# Design review: a nanobody against Ferredoxin-1

## The starting design

The target is Ferredoxin-1, and the binder is a 117-residue nanobody. All structures and binding outcomes here are computed rather than measured.

Target sequence: MAFVVTDNCIKCKYTDCVEVCPVDCFYEGPNFLVIHPDECIDCALCEPECPAQAIFSEDEVPEDMQEFIQLNAELAEVWPNITEKKDPLPDAEDWDGVKGKLQHLER

Starting binder: EVQLVESGGGLVQTGGSLRLSCTASGSIANMLLLGWYRQVPGTQYELVAGIIEKGHIYYEDSVKGRFTISRDNAKNTLYLQMNSLKPEDTGMYYCAGLREGSRSLSWGQGTQVTVSS

Co-folded model of the target and the binder:
Amino acid sequence: MAFVVTDNCIKCKYTDCVEVCPVDCFYEGPNFLVIHPDECIDCALCEPECPAQAIFSEDEVPEDMQEFIQLNAELAEVWPNITEKKDPLPDAEDWDGVKGKLQHLER
Amino acid sequence: EVQLVESGGGLVQTGGSLRLSCTASGSIANMLLLGWYRQVPGTQYELVAGIIEKGHIYYEDSVKGRFTISRDNAKNTLYLQMNSLKPEDTGMYYCAGLREGSRSLSWGQGTQVTVSS
């Protein structure tokens, strides 16, 4: 079982979670982060560290965000590995809490 | 492969203190993660406190200021000092560790903590 990055991370990309991941299983796109489900060890450190509260255990992902489970798995295979915290995106605070951001995902 | 054995649990009254110990079968100095998890019956495991290799220390909000995680590398032992205990702290406490190169956490068998009102 793995953790999953969901909607609220889109356009925010705080990356606090990256700093605490002991196995460096985060992968980054232009405005989103994903977790590689096979590399994740289910330690739960990243979940409370996300300022956007966008990270859930796979079995706790809200019903309306289930598509993020497959999305994380797919993008982790093509996006580069991120191992160090970076600054949030410039408008992160404006987008934090906005719903339905999948349409804004940049691949 | 590392084996972890917890001790120090027991019955204590509200406001009391316990110190949990977790002794490893090998060196803990280079573990990528050492942590304490707890489970209240009928619930998921929750991470209570953790130390990652670079010295970052995590505490769950409900235990901040009351619990202290620490380690003694010479004794290969992880500790959890629990002060100002509350009935909601009752549960089975597990020590867990991640050795470099491992794909999964190693878990102890747990020690029961019961806080009476």

Numbering runs sequentially along each chain, without an antibody scheme.

The nanobody sits on a largely nonpolar patch of target loops and short helices. Leu33 in CDR1 rests on target Cys43 and Leu45. In CDR2, Ile52 and His56 meet target Val20, while Tyr58 covers target Leu45 and Pro48. In CDR3, Leu98 touches target Pro22 and Ile41, Leu105 touches target Ile41 and Cys43, and Arg103 hydrogen-bonds to the backbone of target Asp38.

The framework also takes part. Tyr37 lies against target Cys43 and hydrogen-bonds to its backbone, Leu47 contacts target Ala44 and Leu45, and Gln44 hydrogen-bonds to target Asp59.

Each trial makes one or more swaps in the working design, the best binder so far, and is compared with it.

## CDR1 and CDR3 around target Cys43

Trial 1 is Leu105Tyr, which is predicted to lower binding sharply. The CDR3 leucine fits against target Ile41 and Cys43, whereas the variant has no reliable pose. A long ring with a polar tip may be too much for this spot.

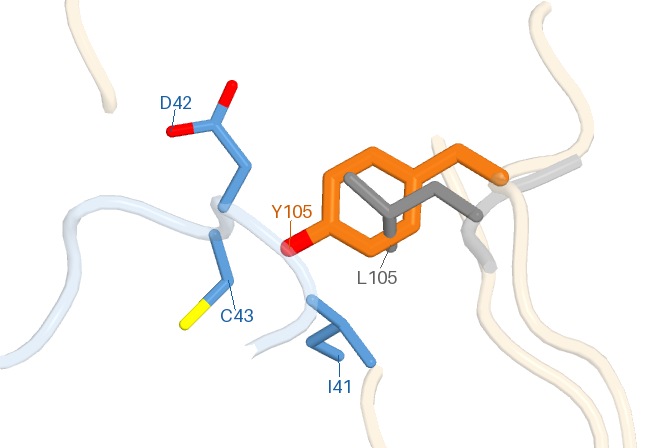
Leu105Tyr near target Ile41, Asp42 and Cys43, with the old side chain gray, the new one orange and target residues blue. Each close-up shows one of several predicted models, with close polar atoms joined by dashes; the description keeps to bonds found in a majority of the models.

The Leu33Ile + Ser104Asp variant of trial 2 looks like a worse binder than the working design. Its placement is uncertain. Isoleucine branches closer to the backbone and may fit target Cys43 and Leu45 less well. Aspartate adds charge where the CDR3 serine only grazes target Ile41, so either swap could be responsible.

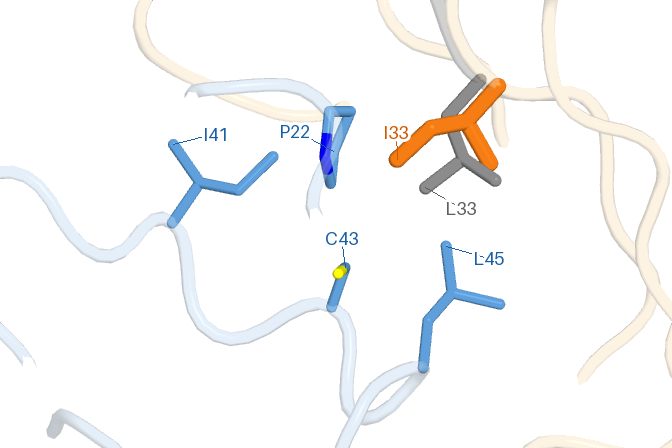
Leu33Ile beside target Pro22, Ile41, Cys43 and Leu45.

Trial 3, Leu33Lys + Ser104Asp, likely gives a much looser binder. Again no dependable pose emerges. Asp104 is shared with the previous trial, so the steeper fall points to lysine, whose charge probably suits target Cys43 and Leu45 poorly.

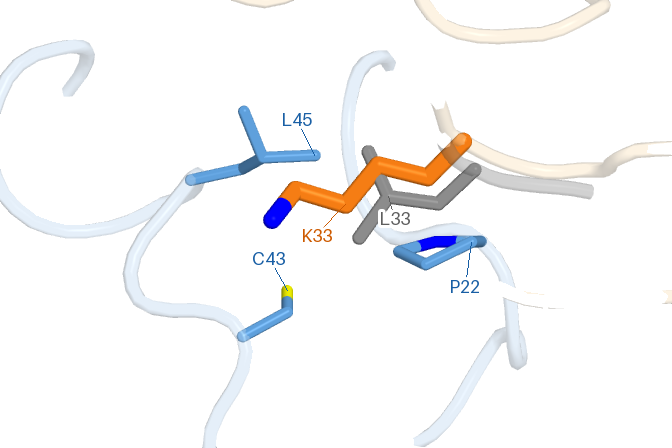
Leu33Lys beside target Pro22, Cys43 and Leu45.

In trial 4, Leu33Gln + Leu98Met is expected to reduce affinity greatly. The variant cannot be placed with confidence. Glutamine brings a polar amide to a nonpolar contact, and methionine replaces the branched leucine on target Pro22 and Ile41 with a flexible chain. Their effects cannot be separated.

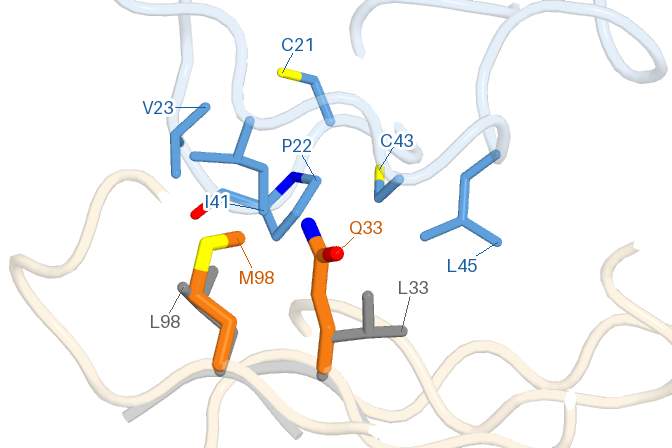
Leu33Gln + Leu98Met laid onto the earlier design's pose, near target Pro22, Ile41, Cys43 and Leu45.

## CDR2 and the neighboring loops

Trial 5 makes Ile52Met + Tyr58Lys, and modelled binding drops. Both CDR2 residues cover nonpolar surface beforehand, Ile52 at target Val20 and Tyr58 at target Leu45 and Pro48. Two flexible chains, one of them charged, may cover it less well, although the pose is too uncertain to tell.

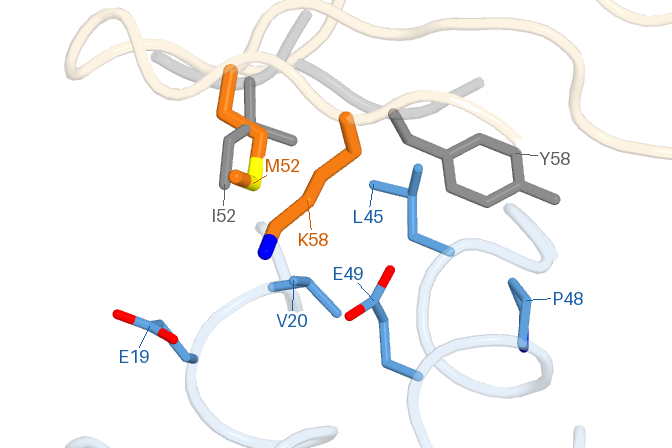
Ile52Met + Tyr58Lys near target Val20, Leu45, Pro48 and Glu49.

The Ser104Arg variant in trial 6 looks about as good a binder as the working design. Serine only brushes target Ile41, and arginine finds no lasting partner, so this CDR3 side chain seems to contribute little. Ser104 stays.

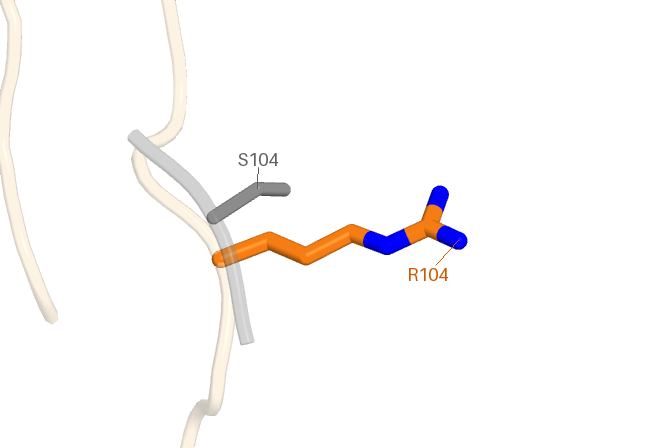
Ser104Arg, with no target residue close enough to be drawn.

With Leu33Asn + Tyr58Glu, trial 7 is likely far looser. No trustworthy pose remains. Both residues flanking target Leu45 become polar, and the glutamate may also be repelled by nearby target Glu49.

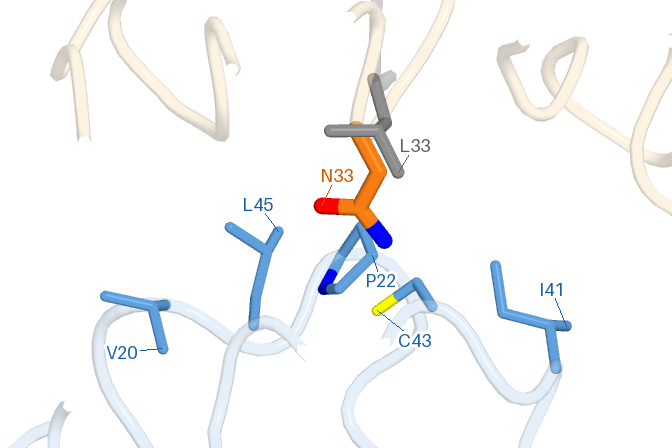
Leu33Asn, with the variant laid onto the earlier design's pose, near target Pro22, Cys43 and Leu45.

His56Tyr, in trial 8, is expected to leave affinity about the same. Tyrosine keeps the CDR2 contact with target Val20 and adds a hydrogen bond to target Glu49. An exposed hydrogen bond competes with water, which may explain the lack of gain. His56 is retained.

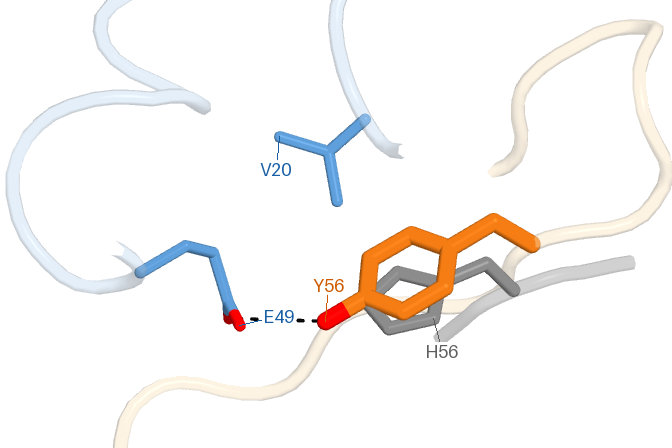
His56Tyr beside target Val20 and Glu49.

In trial 9, Leu33Gly + Ile52Tyr cuts predicted binding heavily. The variant has no convincing pose. Glycine removes the side chain that meets target Cys43 and Leu45, while tyrosine may crowd target Val20.

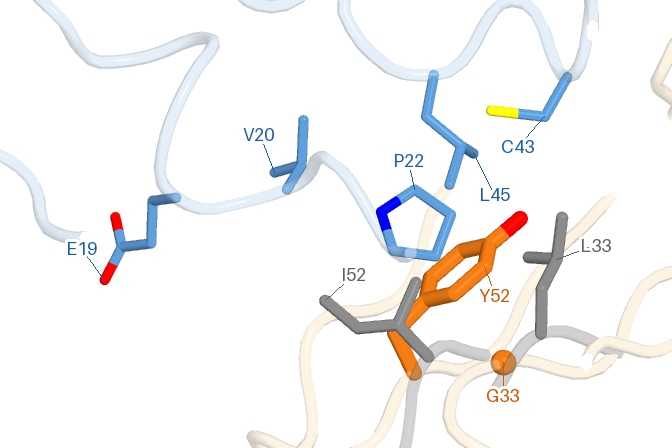
Leu33Gly + Ile52Tyr near target Val20, Pro22, Cys43 and Leu45.

Trial 10's Leu33Tyr + Lys54Arg variant looks like a better binder than the working design. Tyr33 keeps the contacts with target Cys43 and Leu45 and also reaches target Pro22. At CDR2 position 54, neither lysine nor arginine holds a steady contact in this comparison. Wider coverage by the ring is a plausible cause, but neither swap is tested alone. Both are carried forward.

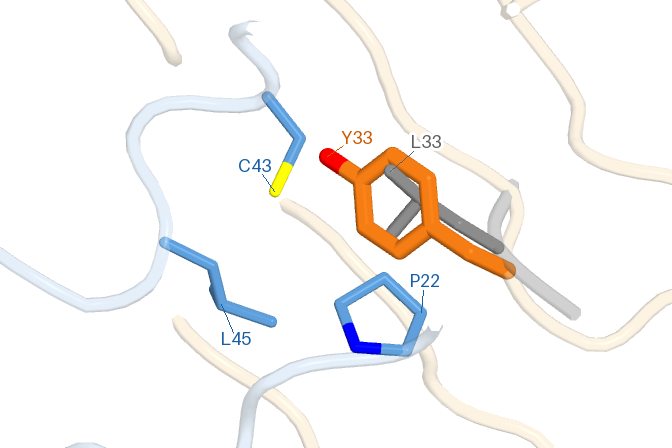
Leu33Tyr against target Pro22, Cys43 and Leu45.

## The surface from target Ile41 to Glu49

Trial 11, Tyr58Lys + Leu105Arg, likely binds far more loosely. The swaps put positive charges where the binder meets target Leu45 and Pro48 on one side, and Ile41 and Cys43 on the other. The pose becomes unreliable. Although the target is acidic overall, these particular spots appear to prefer nonpolar partners.

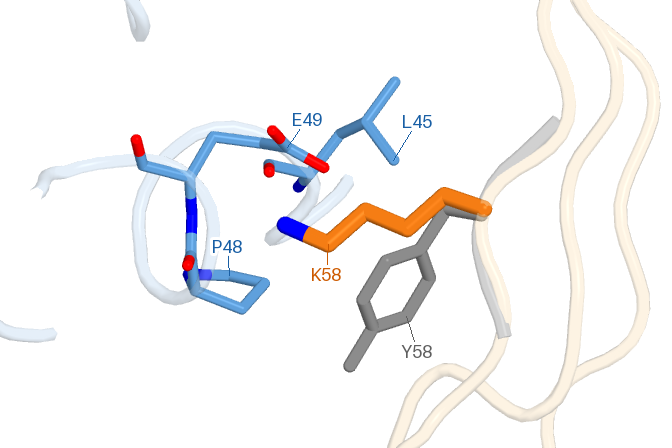
Tyr58Lys, with the variant laid onto the earlier design's pose, near target Leu45, Pro48 and Glu49.

In trial 12, Leu32Gly + Leu105Thr is expected to weaken affinity severely. No firm placement is found. Leu32 only skims target Pro22, but glycine could loosen CDR1. Threonine is shorter and more polar than Leu105 and may leave target Ile41 and Cys43 poorly covered.

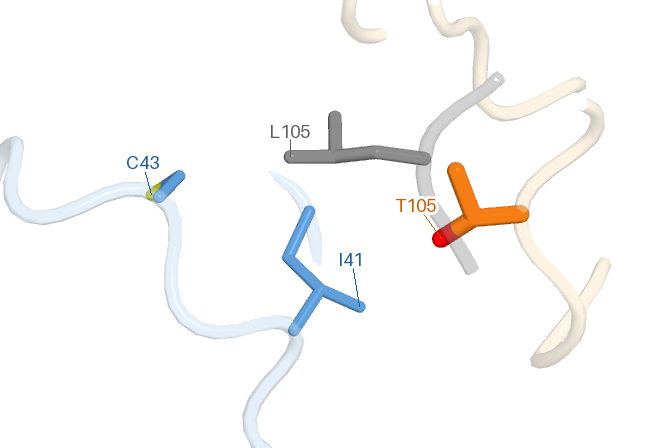
Leu105Thr beside target Ile41 and Cys43.

Trial 13 makes Tyr58Ile, which raises predicted binding. Where tyrosine lies on target Leu45 and Pro48, isoleucine touches target Val20, Leu45 and Glu49. The compact, branched chain seems to fit better between the target's two helical segments. The gain comes even though binder Tyr33 loses contact with target Cys43, and Ile58 joins the working design.

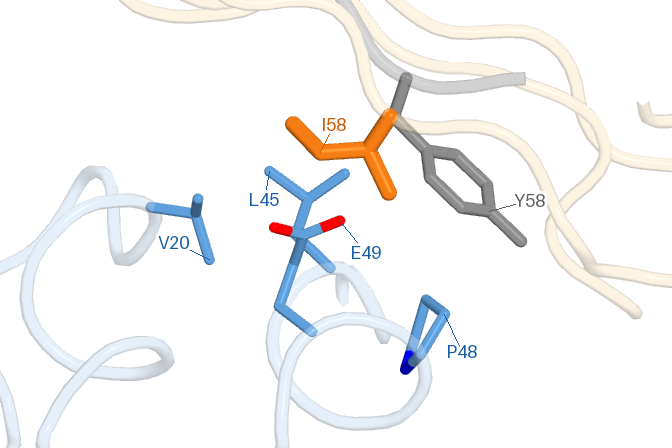
Tyr58Ile among target Val20, Leu45, Pro48 and Glu49.

## Around target Pro22 and Leu45

The Tyr33Met + Leu98Tyr variant of trial 14 looks like a stronger binder than the working design. Methionine preserves the contacts with target Pro22 and Leu45. In CDR3, Tyr98 keeps target Ile41 and meets Val23 in place of Pro22. A slimmer residue at 33 may complement the larger one at 98, though this trial cannot divide the credit. Both swaps are kept.

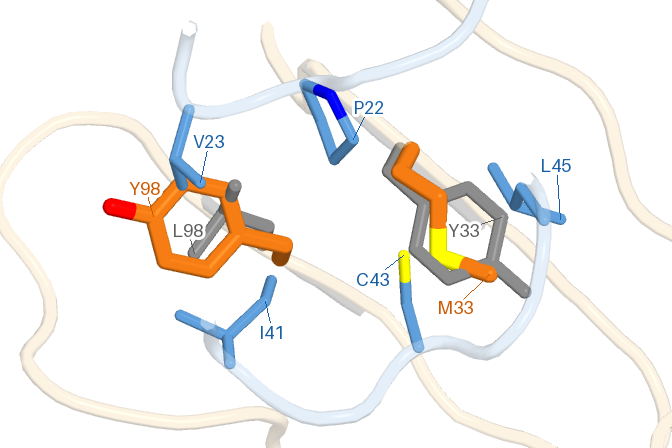
Tyr33Met + Leu98Tyr near target Pro22, Val23, Ile41 and Leu45.

Trial 15, the reversal Met33Tyr, is likely looser than the working design. Tyrosine adds target Cys43 to the Pro22 and Leu45 contacts, and binder Gln44 gains a hydrogen bond to target Asp59. However, binder Leu105 loses its contact with target Cys43, so the ring may disturb neighboring packing. With Tyr98 present, methionine is preferred despite touching less.

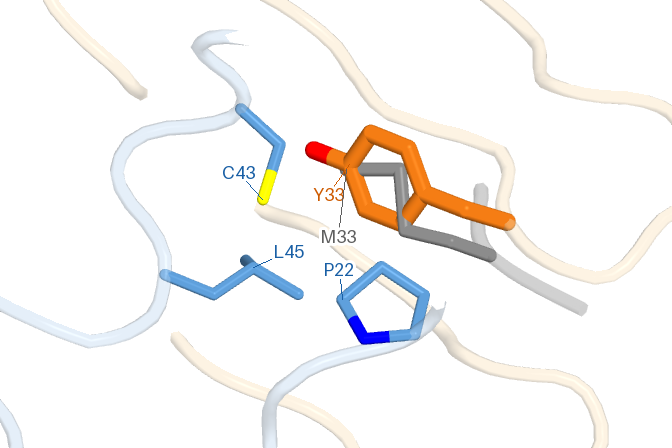
Met33Tyr against target Pro22, Cys43 and Leu45.

Ile58Tyr, in trial 16, is expected to lower affinity substantially. In the working design, Ile58 now reaches target Val20, Leu45, Pro48 and Glu49. Tyrosine retains only Leu45 and Pro48, and binder His56 loses contact with target Glu19. This supports the idea that isoleucine helps seat CDR2.

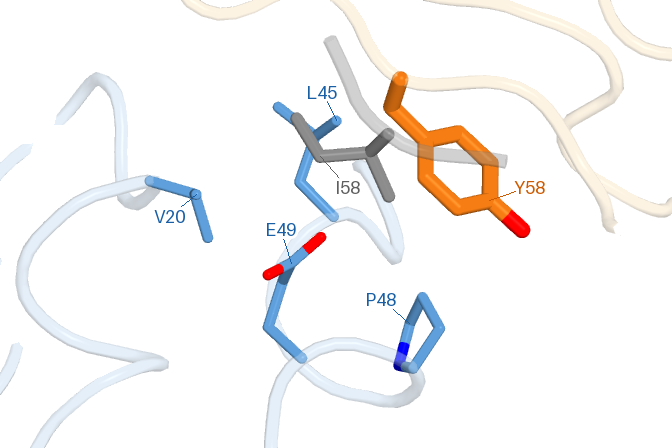
Ile58Tyr among target Val20, Leu45, Pro48 and Glu49.

In trial 17, Ile58Leu also lowers modelled binding sharply. Leucine keeps target Val20 and Glu49 but loses Leu45 and Pro48, the very pair that tyrosine retains. Leucine and isoleucine are isomers, so the position of the branch appears to decide whether both sides of this site are reached.

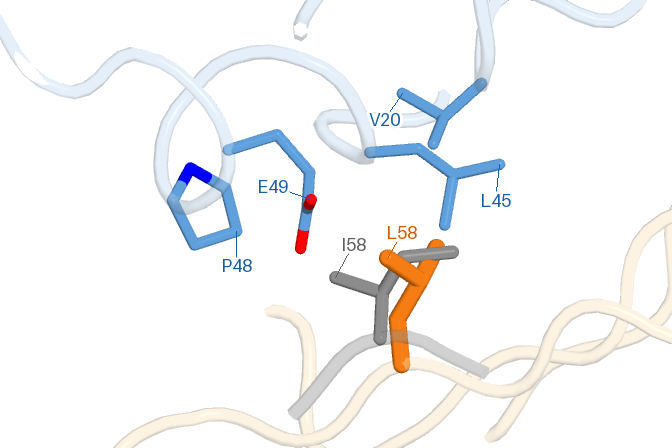
Ile58Leu among target Val20, Leu45, Pro48 and Glu49.

Trial 18's Met33Trp + Tyr98Leu variant looks like a far worse binder. Its pose is unresolved. Tryptophan may be too bulky for the space by target Pro22 and Leu45, and removing Tyr98 may cost the contact with target Val23. Leu98 is tolerated in earlier designs, which casts suspicion on tryptophan without isolating it.

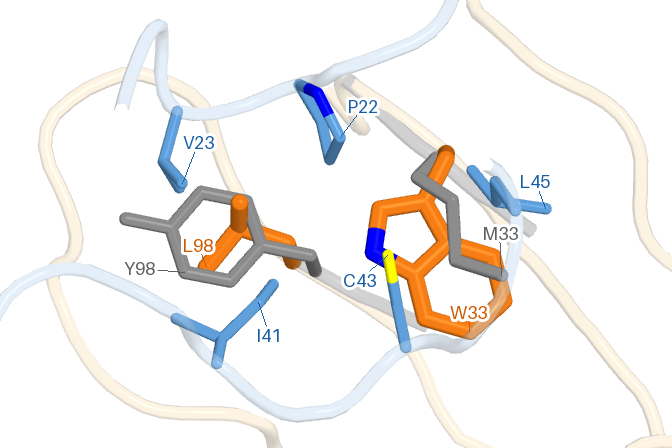
Met33Trp + Tyr98Leu near target Pro22, Val23, Ile41 and Leu45.

Trial 19, Ile52Thr + Ile58Tyr, likely gives a looser binder. Threonine only grazes target Val20 and Leu45, where Ile52 rests against Val20. Tyr58 again gives up target Val20 and Glu49. The decline is smaller than with Ile58Tyr alone, which the contacts do not explain, so Thr52 cannot be called harmful on this evidence.

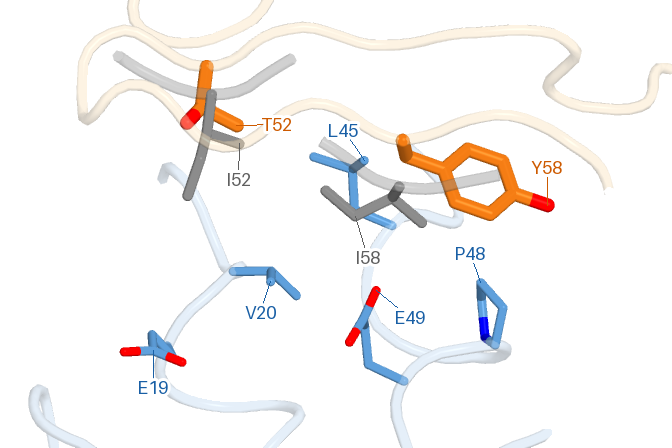
Ile52Thr + Ile58Tyr near target Val20, Leu45, Pro48 and Glu49.

## The resulting interface

The best design comes from trial 14 and differs from the start by Leu33Met + Lys54Arg + Tyr58Ile + Leu98Tyr. It is predicted to bind far better than the starting nanobody, with a confidently modelled interface.

Final binder: EVQLVESGGGLVQTGGSLRLSCTASGSIANMLMLGWYRQVPGTQYELVAGIIERGHIIYEDSVKGRFTISRDNAKNTLYLQMNSLKPEDTGMYYCAGYREGSRSLSWGQGTQVTVSS

In this complex, Arg54 hydrogen-bonds to the backbone of target Glu19 and Cys21 and forms a salt bridge with target Asp24. These contacts are not steady when the swap first appears, and their contribution is untested. Binder His56 touches target Glu19 and Val20 and hydrogen-bonds to Glu19.

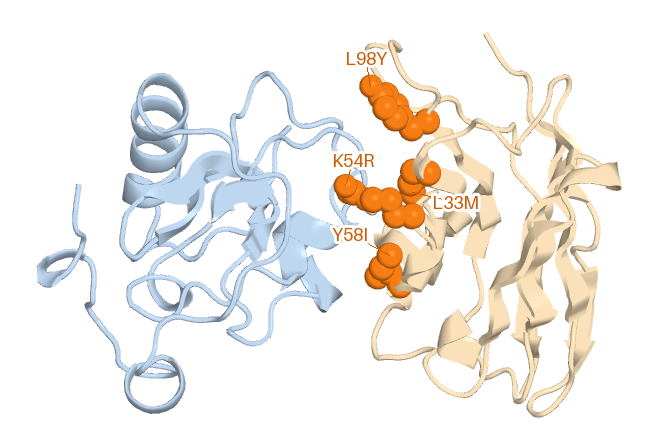
The whole final complex, with the target pale blue, the binder pale orange and side chains that differ from the start shown as orange spheres.

## What this target wants

The predictions favor closely fitted nonpolar side chains at the center. The clearest case is isoleucine at binder position 58, spanning target Val20, Leu45, Pro48 and Glu49. They also favor methionine at 33 over target Pro22 and Leu45, paired with tyrosine at 98 over target Val23 and Ile41.

Leu105 is worth keeping on target Ile41 and Cys43, as is Ile52 on target Val20, although position 52 is never varied alone. Framework Tyr37 and Leu47 contact target Cys43 to Leu45, but no alternatives are tested. At the rim, Arg54 suits the acidic target edge, position 56 accepts histidine or tyrosine, and position 104 accepts serine or arginine.

The predictions argue against tyrosine or leucine at 58 and tyrosine at 105. Evidence from paired swaps also discourages charges at 33, 58 and 105, and glycine, polar amides or tryptophan at 33. Throughout, an extra contact or hydrogen bond is a less dependable guide to predicted binding than a side chain that fits both the target and its own neighbors.